A phenylalanine in a loop, with a glycine and an arginine just before it, marks the site this nanobody addresses on the Fe2+/Zn2+ uptake regulation protein from Bacillota.

The target sequence is MAKYWTRQRRQLLEYLSAHRDEQMTAQQIAGGMTSEKISISAVYRNLSVLEERGFLKRNVRENTREIYYQYIAAEECRDRLHLSCLVCGKSIHLGEDETERLIQSTLESTGFEIKKSETILYGVCESCRKQ

The starting nanobody is QVQLVESGGGSVQAGGSLRLSCAASGNIDGVVIMGWFRQGPGKEREGVASIVLETDTTYYTDSVKGRFTISQDNAKNTIYLQMNSLKPEDTAMYFCAGAEKVPRDVHSPSSYAYWGRGTQVTVSS

Co-folded model of the target and the binder:
């Protein structure tokens, strides 16, 4: 079973799980792992495996075409839509009630069913809006 | 080439407890999540509980929260379902399942590639 993964991959998974509220580039991830020597090439290889195994969601930010990774194998991420800032990359969860209202309203008005786990809403956070 | 073998099913009175086991064998190195599903008479198969093996992250359907506990034993490649405070509506065939990818919906049977043959749980009133 996957529990015999390398120490390096396991430590990367722990880091990503601890930063589950952030979308991060591979460079940001490599730079943040100061307690473990890990090359950028090793980060890319392990991110690919973790994404393939369903621990991460890989997203491309349209305005910069940068690739971001976010940990998605946590229980609290399942029932809320994610909001991501196009300027600073801050990620937050829409509340459960707001999520349900949005999904239900869209379904009732258009027949379109929003899939929570496949959807990120992009916009500009309050901080970035006020600058 | 992954084999899953359930055990521990049986008959019990309402309010009782049972513990299910599922032993995994074969080419299990790729399995990242295992879980329990159930199918009652005339109903579709539904998720009950699952566990991400590397992180011990657990998931439960609402109807069993606080009553059922999923756990694992790494050395035996086995997962367990401790079922307490059983109700007649828990009566079902219980299936062990496994996947090589953590599903977006962990309660969806279609996301799991490997299945046991099931063990019957019957709760009488």
């Amino acid at each position: 079973m996957a529990k015999y993964w390398t120490r390096q991959r396991r430590q990367l998974l722990e880091y990503l799980s601890a930063h589950r509220d952030e979308q991060m580039t591979a460079q940001q991830i490599a730079g943040g792992m100061t307690s473990e020597k890990i090359s950028i090439s090793a980060v890319y290889r392990n991110l690919s495996v973790l994404e393939e195994r369903g621990f991460l969601k890989r997203n491309v930010r349209e305005n910069t075409r940068e690739i971001y990774y976010q940990y998605i194998a946590a229980e609290e991420c399942r029932d809320r839509l994610h909001l991501s800032c196009l300027v600073c990359g801050k990620s937050i969860h829409l509340g459960e009630d707001e999520t349900e209202r949005l999904i239900q309203s869209t379904l009732e008005s258009t027949g379109f069913e929003i899939k929570k786990s496949e959807t990120i809403l992009y916009g500009v956070c309050e901080s970035c809006r006020k600058q | 080439q992954v084999q899953l073998v359930e055990s521990g099913g049986g008959s019990v009175q309402a309010g009782g407890s049972l513990r299910l086991s599922c032993a995994a064998s074969g080419n299990i190195d790729g399995v990242v999540i295992m879980g329990w599903f159930r199918q009652g008479p005339g109903k579709e198969r539904e998720g009950v509980a699952s566990i991400v093996l590397e992180t011990d992250t657990t998931y439960y359907t609402d109807s069993v929260k606080g009553r059922f506990t999923i756990s694992q034993d790494n050395a035996k490649n086995t997962i367990y379902l401790q079922m307490n405070s059983l109700k007649p509506e828990d009566t079902a065939m219980y299936f062990c399942a496994g996947a090589e990818k953590v599903p977006r919906d962990v309660h969806s049977p279609s996301s799991y590639a490997y299945w046991g043959r099931g063990t019957q749980v019957t709760v009488s009133s």

All structures and binding changes here come from a computer model's view of each interface, and none is measured. Numbering runs sequentially along each chain, with no antibody scheme. Each mutant is built on the baseline, the best design so far.

What do V31Y, Y59W and K101L do together? The binder's V31 makes a backbone hydrogen bond with target A2. Y59 hydrogen-bonds to the backbone of target A73 and rests on E75 and R78, while K101 lies against target R53 and G54.

The mutant ranks far worse and is dropped. The model cannot place it reliably, so no contacts show which swap is responsible.

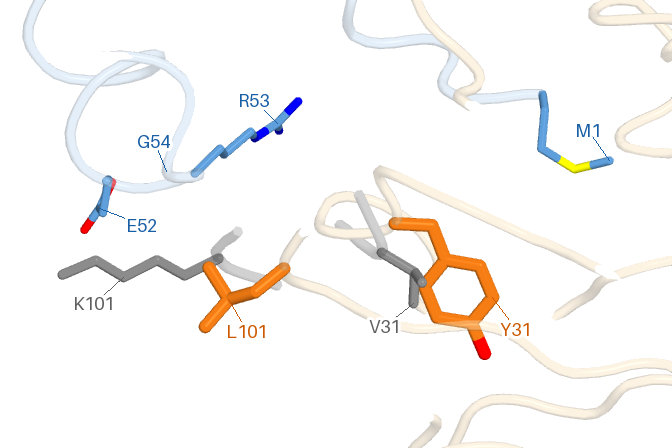
K101L and V31Y near target M1, R53 and G54, with old side chains gray, new ones orange and target residues blue. Each close-up shows one of several predicted models, with close polar atoms joined by dashes; some don't hold up in repeat predictions, and the text doesn't count them.

How about I28V, D29G and Y59V? In CDR1, I28 and D29 form backbone hydrogen bonds with target M1 and A2, while Y59 in CDR2 meets target A73, E75 and R78.

The ranking hardly moves, and the baseline stays. CDR1 loses those bonds, V59 touches target A74, and binder M34 and N77 gain contacts with target M1, perhaps offsetting the losses.

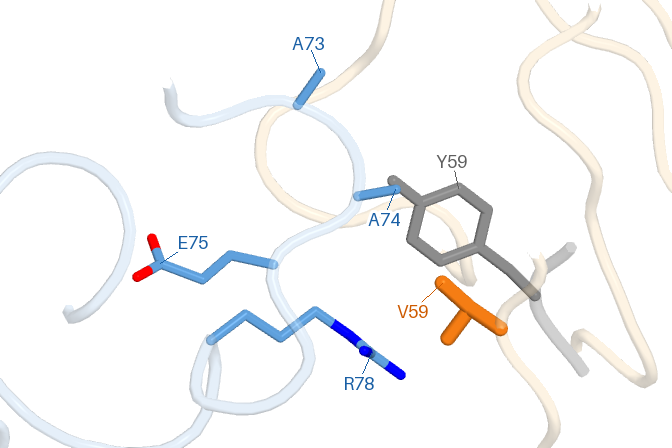
Y59V beside target A73, A74, E75 and R78.

What follows from V52L, T55S, K101I and V106T? V52 sits on target F55, T55 on target L13 and K101 on target R53 and G54. V106 only grazes target R78.

This is expected to be a much weaker binder and is discarded. No trustworthy complex emerges, leaving the cause open.

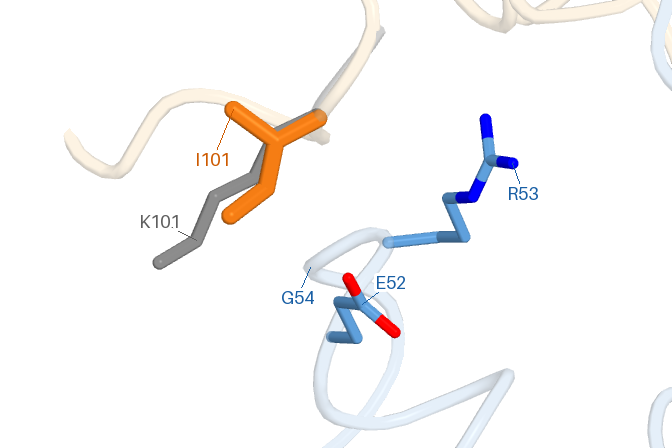
K101I, laid onto the earlier design's pose, near target E52, R53 and G54.

Where do T55V, V102I, R104N and A113S lead? T55 touches target L13, and V102 bonds backbone to backbone with target R53 while covering G54 and F55. R104 forms a salt bridge with target E118 but also lies near the target's positive K57. A113 has no lasting contact.

The mutant ranks better, and all four swaps enter the baseline. V55 and I102 keep their predecessors' contacts, and N104 hydrogen-bonds to target S117 and E118. A neutral amide may satisfy these partners without repelling K57, though no swap can be credited alone.

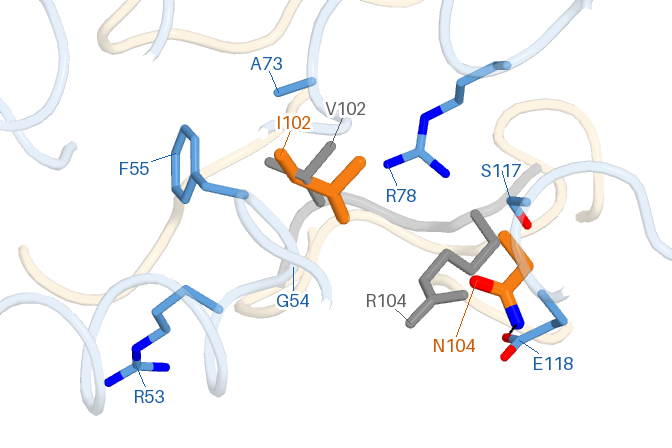
R104N and V102I with target R53, F55, S117 and E118.

What about I28P, V32Q, M34G and Y59F? I28 and M34 lean on target M1, V32 on target R53 and F55, and Y59 on target E75 and R78.

A weaker binder is expected, so the baseline holds. Q32 keeps R53 but misses F55, and contact with M1 fades, while F59 retains both partners. Reduced hydrophobic contact from CDR1 is a plausible cause.

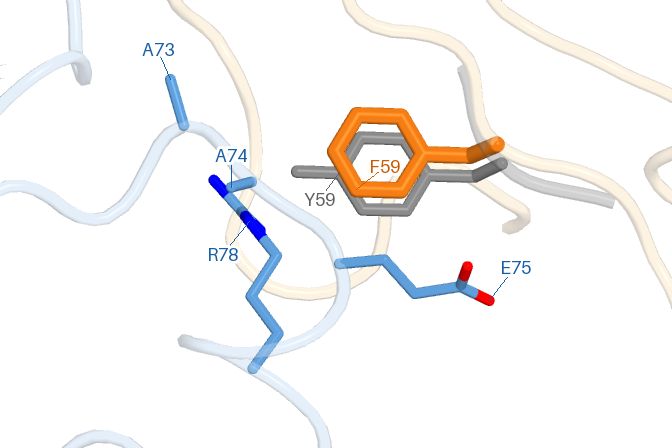
Y59F alongside target A73, A74, E75 and R78.

How does a mutant with V32A, E54Q, Y59F and N104S fare? V32 and Y59 sit as before. E54 touches target W5 and L13 and pairs with R10, and N104 bonds to target S117 and E118.

It ranks about level and is not adopted. Q54 gives up the salt bridge but reaches target F55, which A32 still touches. F59 adds target A74, and S104 makes a backbone hydrogen bond to target R78. Gains and losses may cancel.

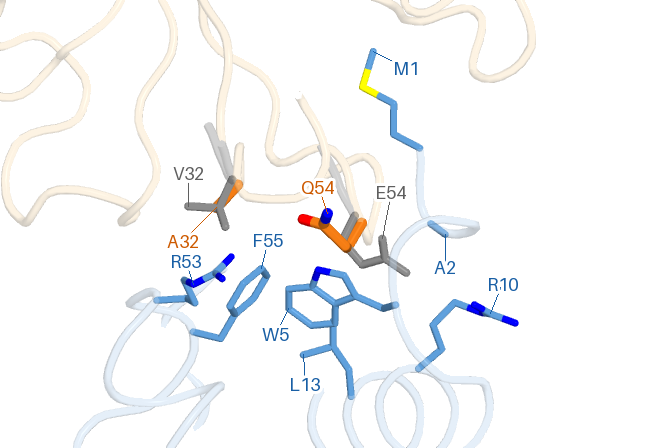
E54Q and V32A among target W5, R10, R53 and F55.

What does T57I do alone? In CDR2, T57 hydrogen-bonds to the backbone of target A73 and touches A74.

The mutant is expected to be a stronger binder and becomes the baseline. I57 lies against A73 without the bond, binder Y60 gains a backbone hydrogen bond to target E75, and I102 reaches target R78. A larger nonpolar side chain apparently suits this alanine-bearing loop and may help its neighbors settle.

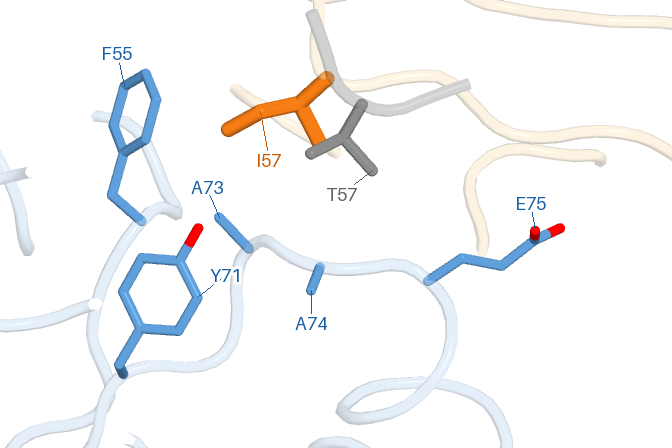
T57I near target F55, A73, A74 and E75.

What comes of V32W, I57Y, Y59K and I102Y? V32 and I102 both contact target R53 and F55, while I57 and Y59 meet target A73.

The combination ranks far worse and is set aside, with no dependable binding geometry. Three new aromatic rings may overcrowd the interface, but the lysine could also contribute.

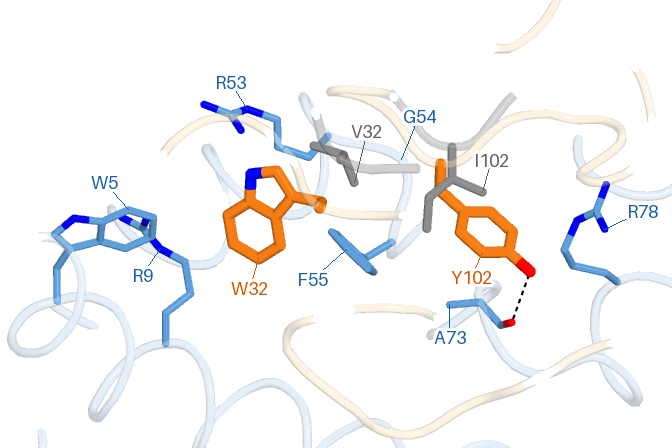
I102Y and V32W near target W5, R53, G54 and F55.

And G30I, V52I, I102V and H107F? V52 and I102 rest on target F55, G30 brushes target R53, and H107 brushes target E75.

Here a much weaker binder is expected, and the baseline is unchanged. The model finds no convincing placement, so contacts cannot explain the drop.

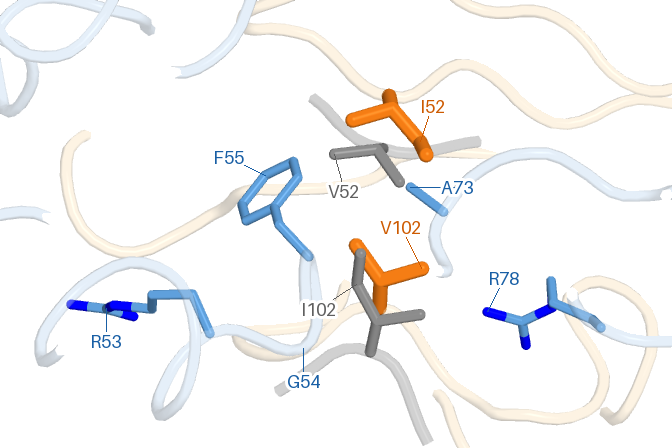
I102V and V52I around target R53, G54 and F55.

What happens with D56N, I57T, A99N and D105N? Of the original residues, only I57 steadily touches the target, at A73.

This mutant ranks worse and is not kept. T57 regains its bond to A73, while Y60 loses its bond to target E75. Undoing the isoleucine is the likeliest cause, since T57I helps on its own.

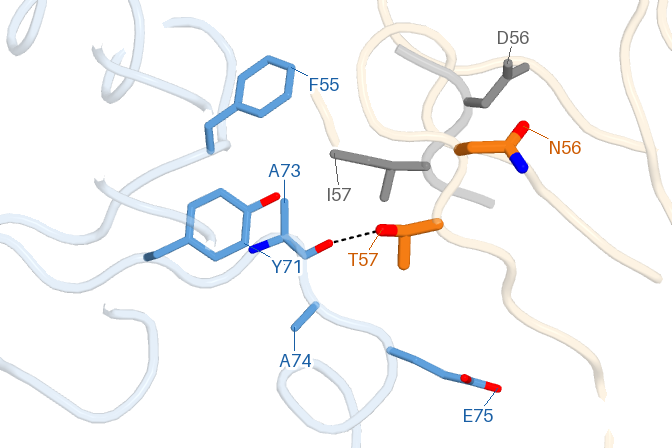
I57T and D56N with target A73, A74 and E75.

How do G30T, Y59R and K101R play out? G30 skims target R53, K101 lies against it, and Y59 spans target A73, E75 and R78.

The result is expected to be a weaker binder, leaving the baseline in place. R101 adds hydrogen bonds to the backbone of target E51 and E52. R59, however, loses A73 and scarcely reaches E75 or R78, and Y60's bond disappears. Those losses may outweigh the gain, possibly aggravated by a positive charge near R78.

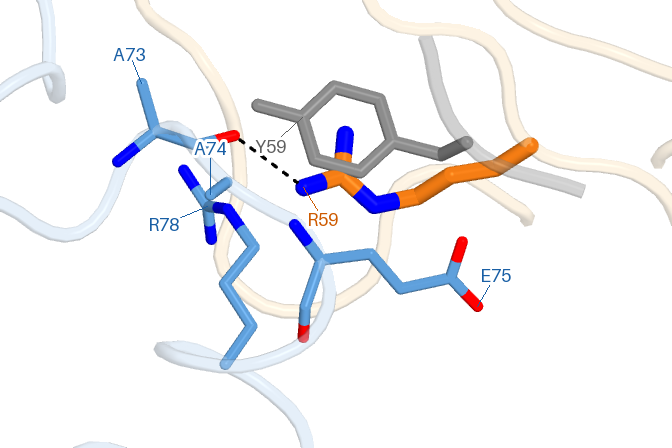
Y59R next to target A73, E75 and R78.

What is the effect of G30S, V55P, K101R and I102V? G30, K101 and I102 gather around target R53, and V55 now touches target W5.

The mutant ranks far worse and is abandoned. R101 again bonds to target E51 and E52, and V102 keeps the isoleucine's partners. P55 touches target L13 instead of W5, and Y60 loses its bond to target E75. Proline may strain CDR2, but the contacts hardly explain so large a fall.

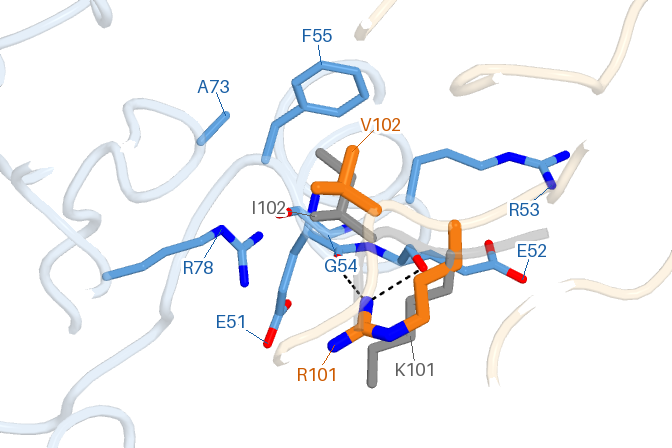
I102V and K101R by target E51, E52, R53 and F55.

What do V32I, A99N and P109A change? V32 contacts target R53 and F55, whereas A99 and P109 in CDR3 have no steady target partner.

This design ranks better, and all three swaps carry forward. I32 keeps both contacts and adds target Y4, while N99 and A109 stay off the target. The extra carbon probably improves packing, although effects on CDR3's shape cannot be excluded.

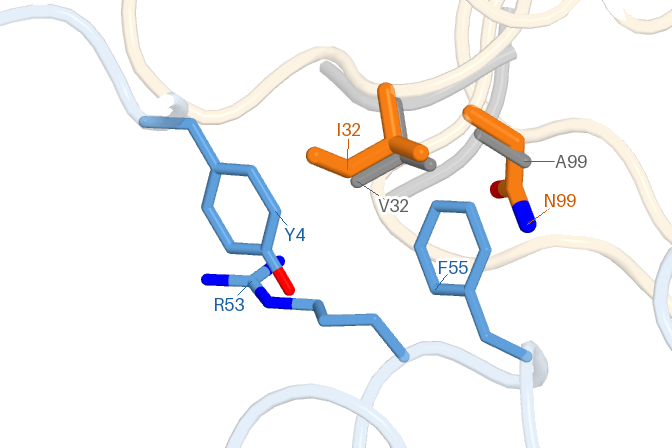
V32I and A99N with target Y4, R53 and F55.

How does the baseline respond to I32V, V52I, E54D and E100N? I32 touches target Y4, R53 and F55, and V52 shares F55. E54 forms a salt bridge with target R10, and E100 a backbone hydrogen bond with target R53.

The mutant ranks worse, so none of these stays. V32 loses Y4 and D54 loses the salt bridge, while I52 and N100 keep their partners. The two shortened side chains may simply lack the reach.

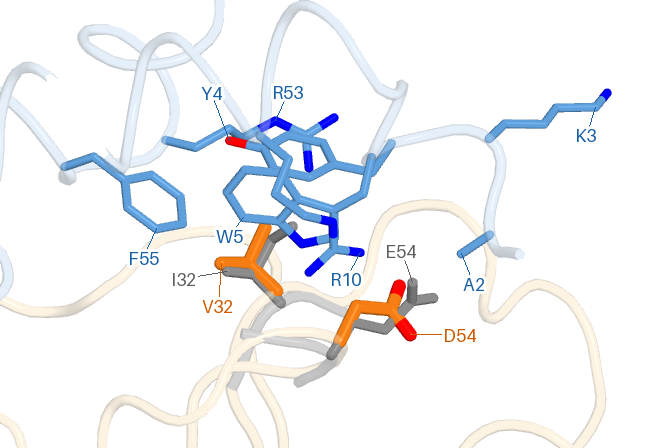
E54D and I32V near target Y4, W5, R10 and F55.

What does Y59H do by itself? Y59 bonds to the backbone of target A73 and lies across E75 and R78.

Histidine is expected to make a weaker binder, and tyrosine stays. H59 keeps the bond and the E75 contact but loses R78, suggesting that packing matters beyond the hydrogen bond. Valine also misses R78 in a mutant that ranks level, though its contact with target A74 or its companion swaps may compensate.

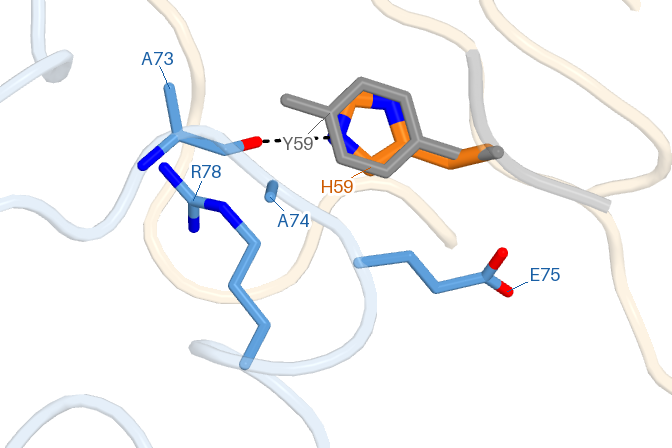
Y59H beside target A73, A74, E75 and R78.

The best design overall carries V32I, T55V, T57I, A99N, V102I, R104N, P109A and A113S. It ranks far better than the start, and its predicted interface is moderately confident.

Its sequence is QVQLVESGGGSVQAGGSLRLSCAASGNIDGVIIMGWFRQGPGKEREGVASIVLEVDITYYTDSVKGRFTISQDNAKNTIYLQMNSLKPEDTAMYFCAGNEKIPNDVHSASSYSYWGRGTQVTVSS

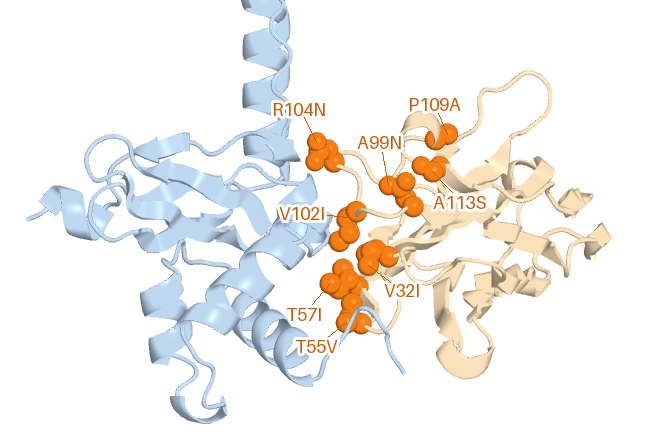
The final complex, with the target pale blue, the binder pale orange and side chains that differ from the start as orange spheres.

What does this target want from a binder? The predictions favor medium-sized aliphatic side chains around target F55, supplied by binder I32, V52, I57 and I102, with V55 against target W5 and L13. Only the gain from I57 is shown in isolation. Around that core they favor tyrosine at 59, CDR3 backbone bonds to target R53, and a neutral polar residue at 104 near target S117 and E118. Glutamate at 54 reaches target R10, though a glutamine mutant ranks level.

The predictions disfavor histidine at 59 and threonine at 57. On the less certain evidence of combined swaps, they also disfavor positive charge at 59, bulky aromatics around target F55, proline at 55 and aliphatic replacements for K101.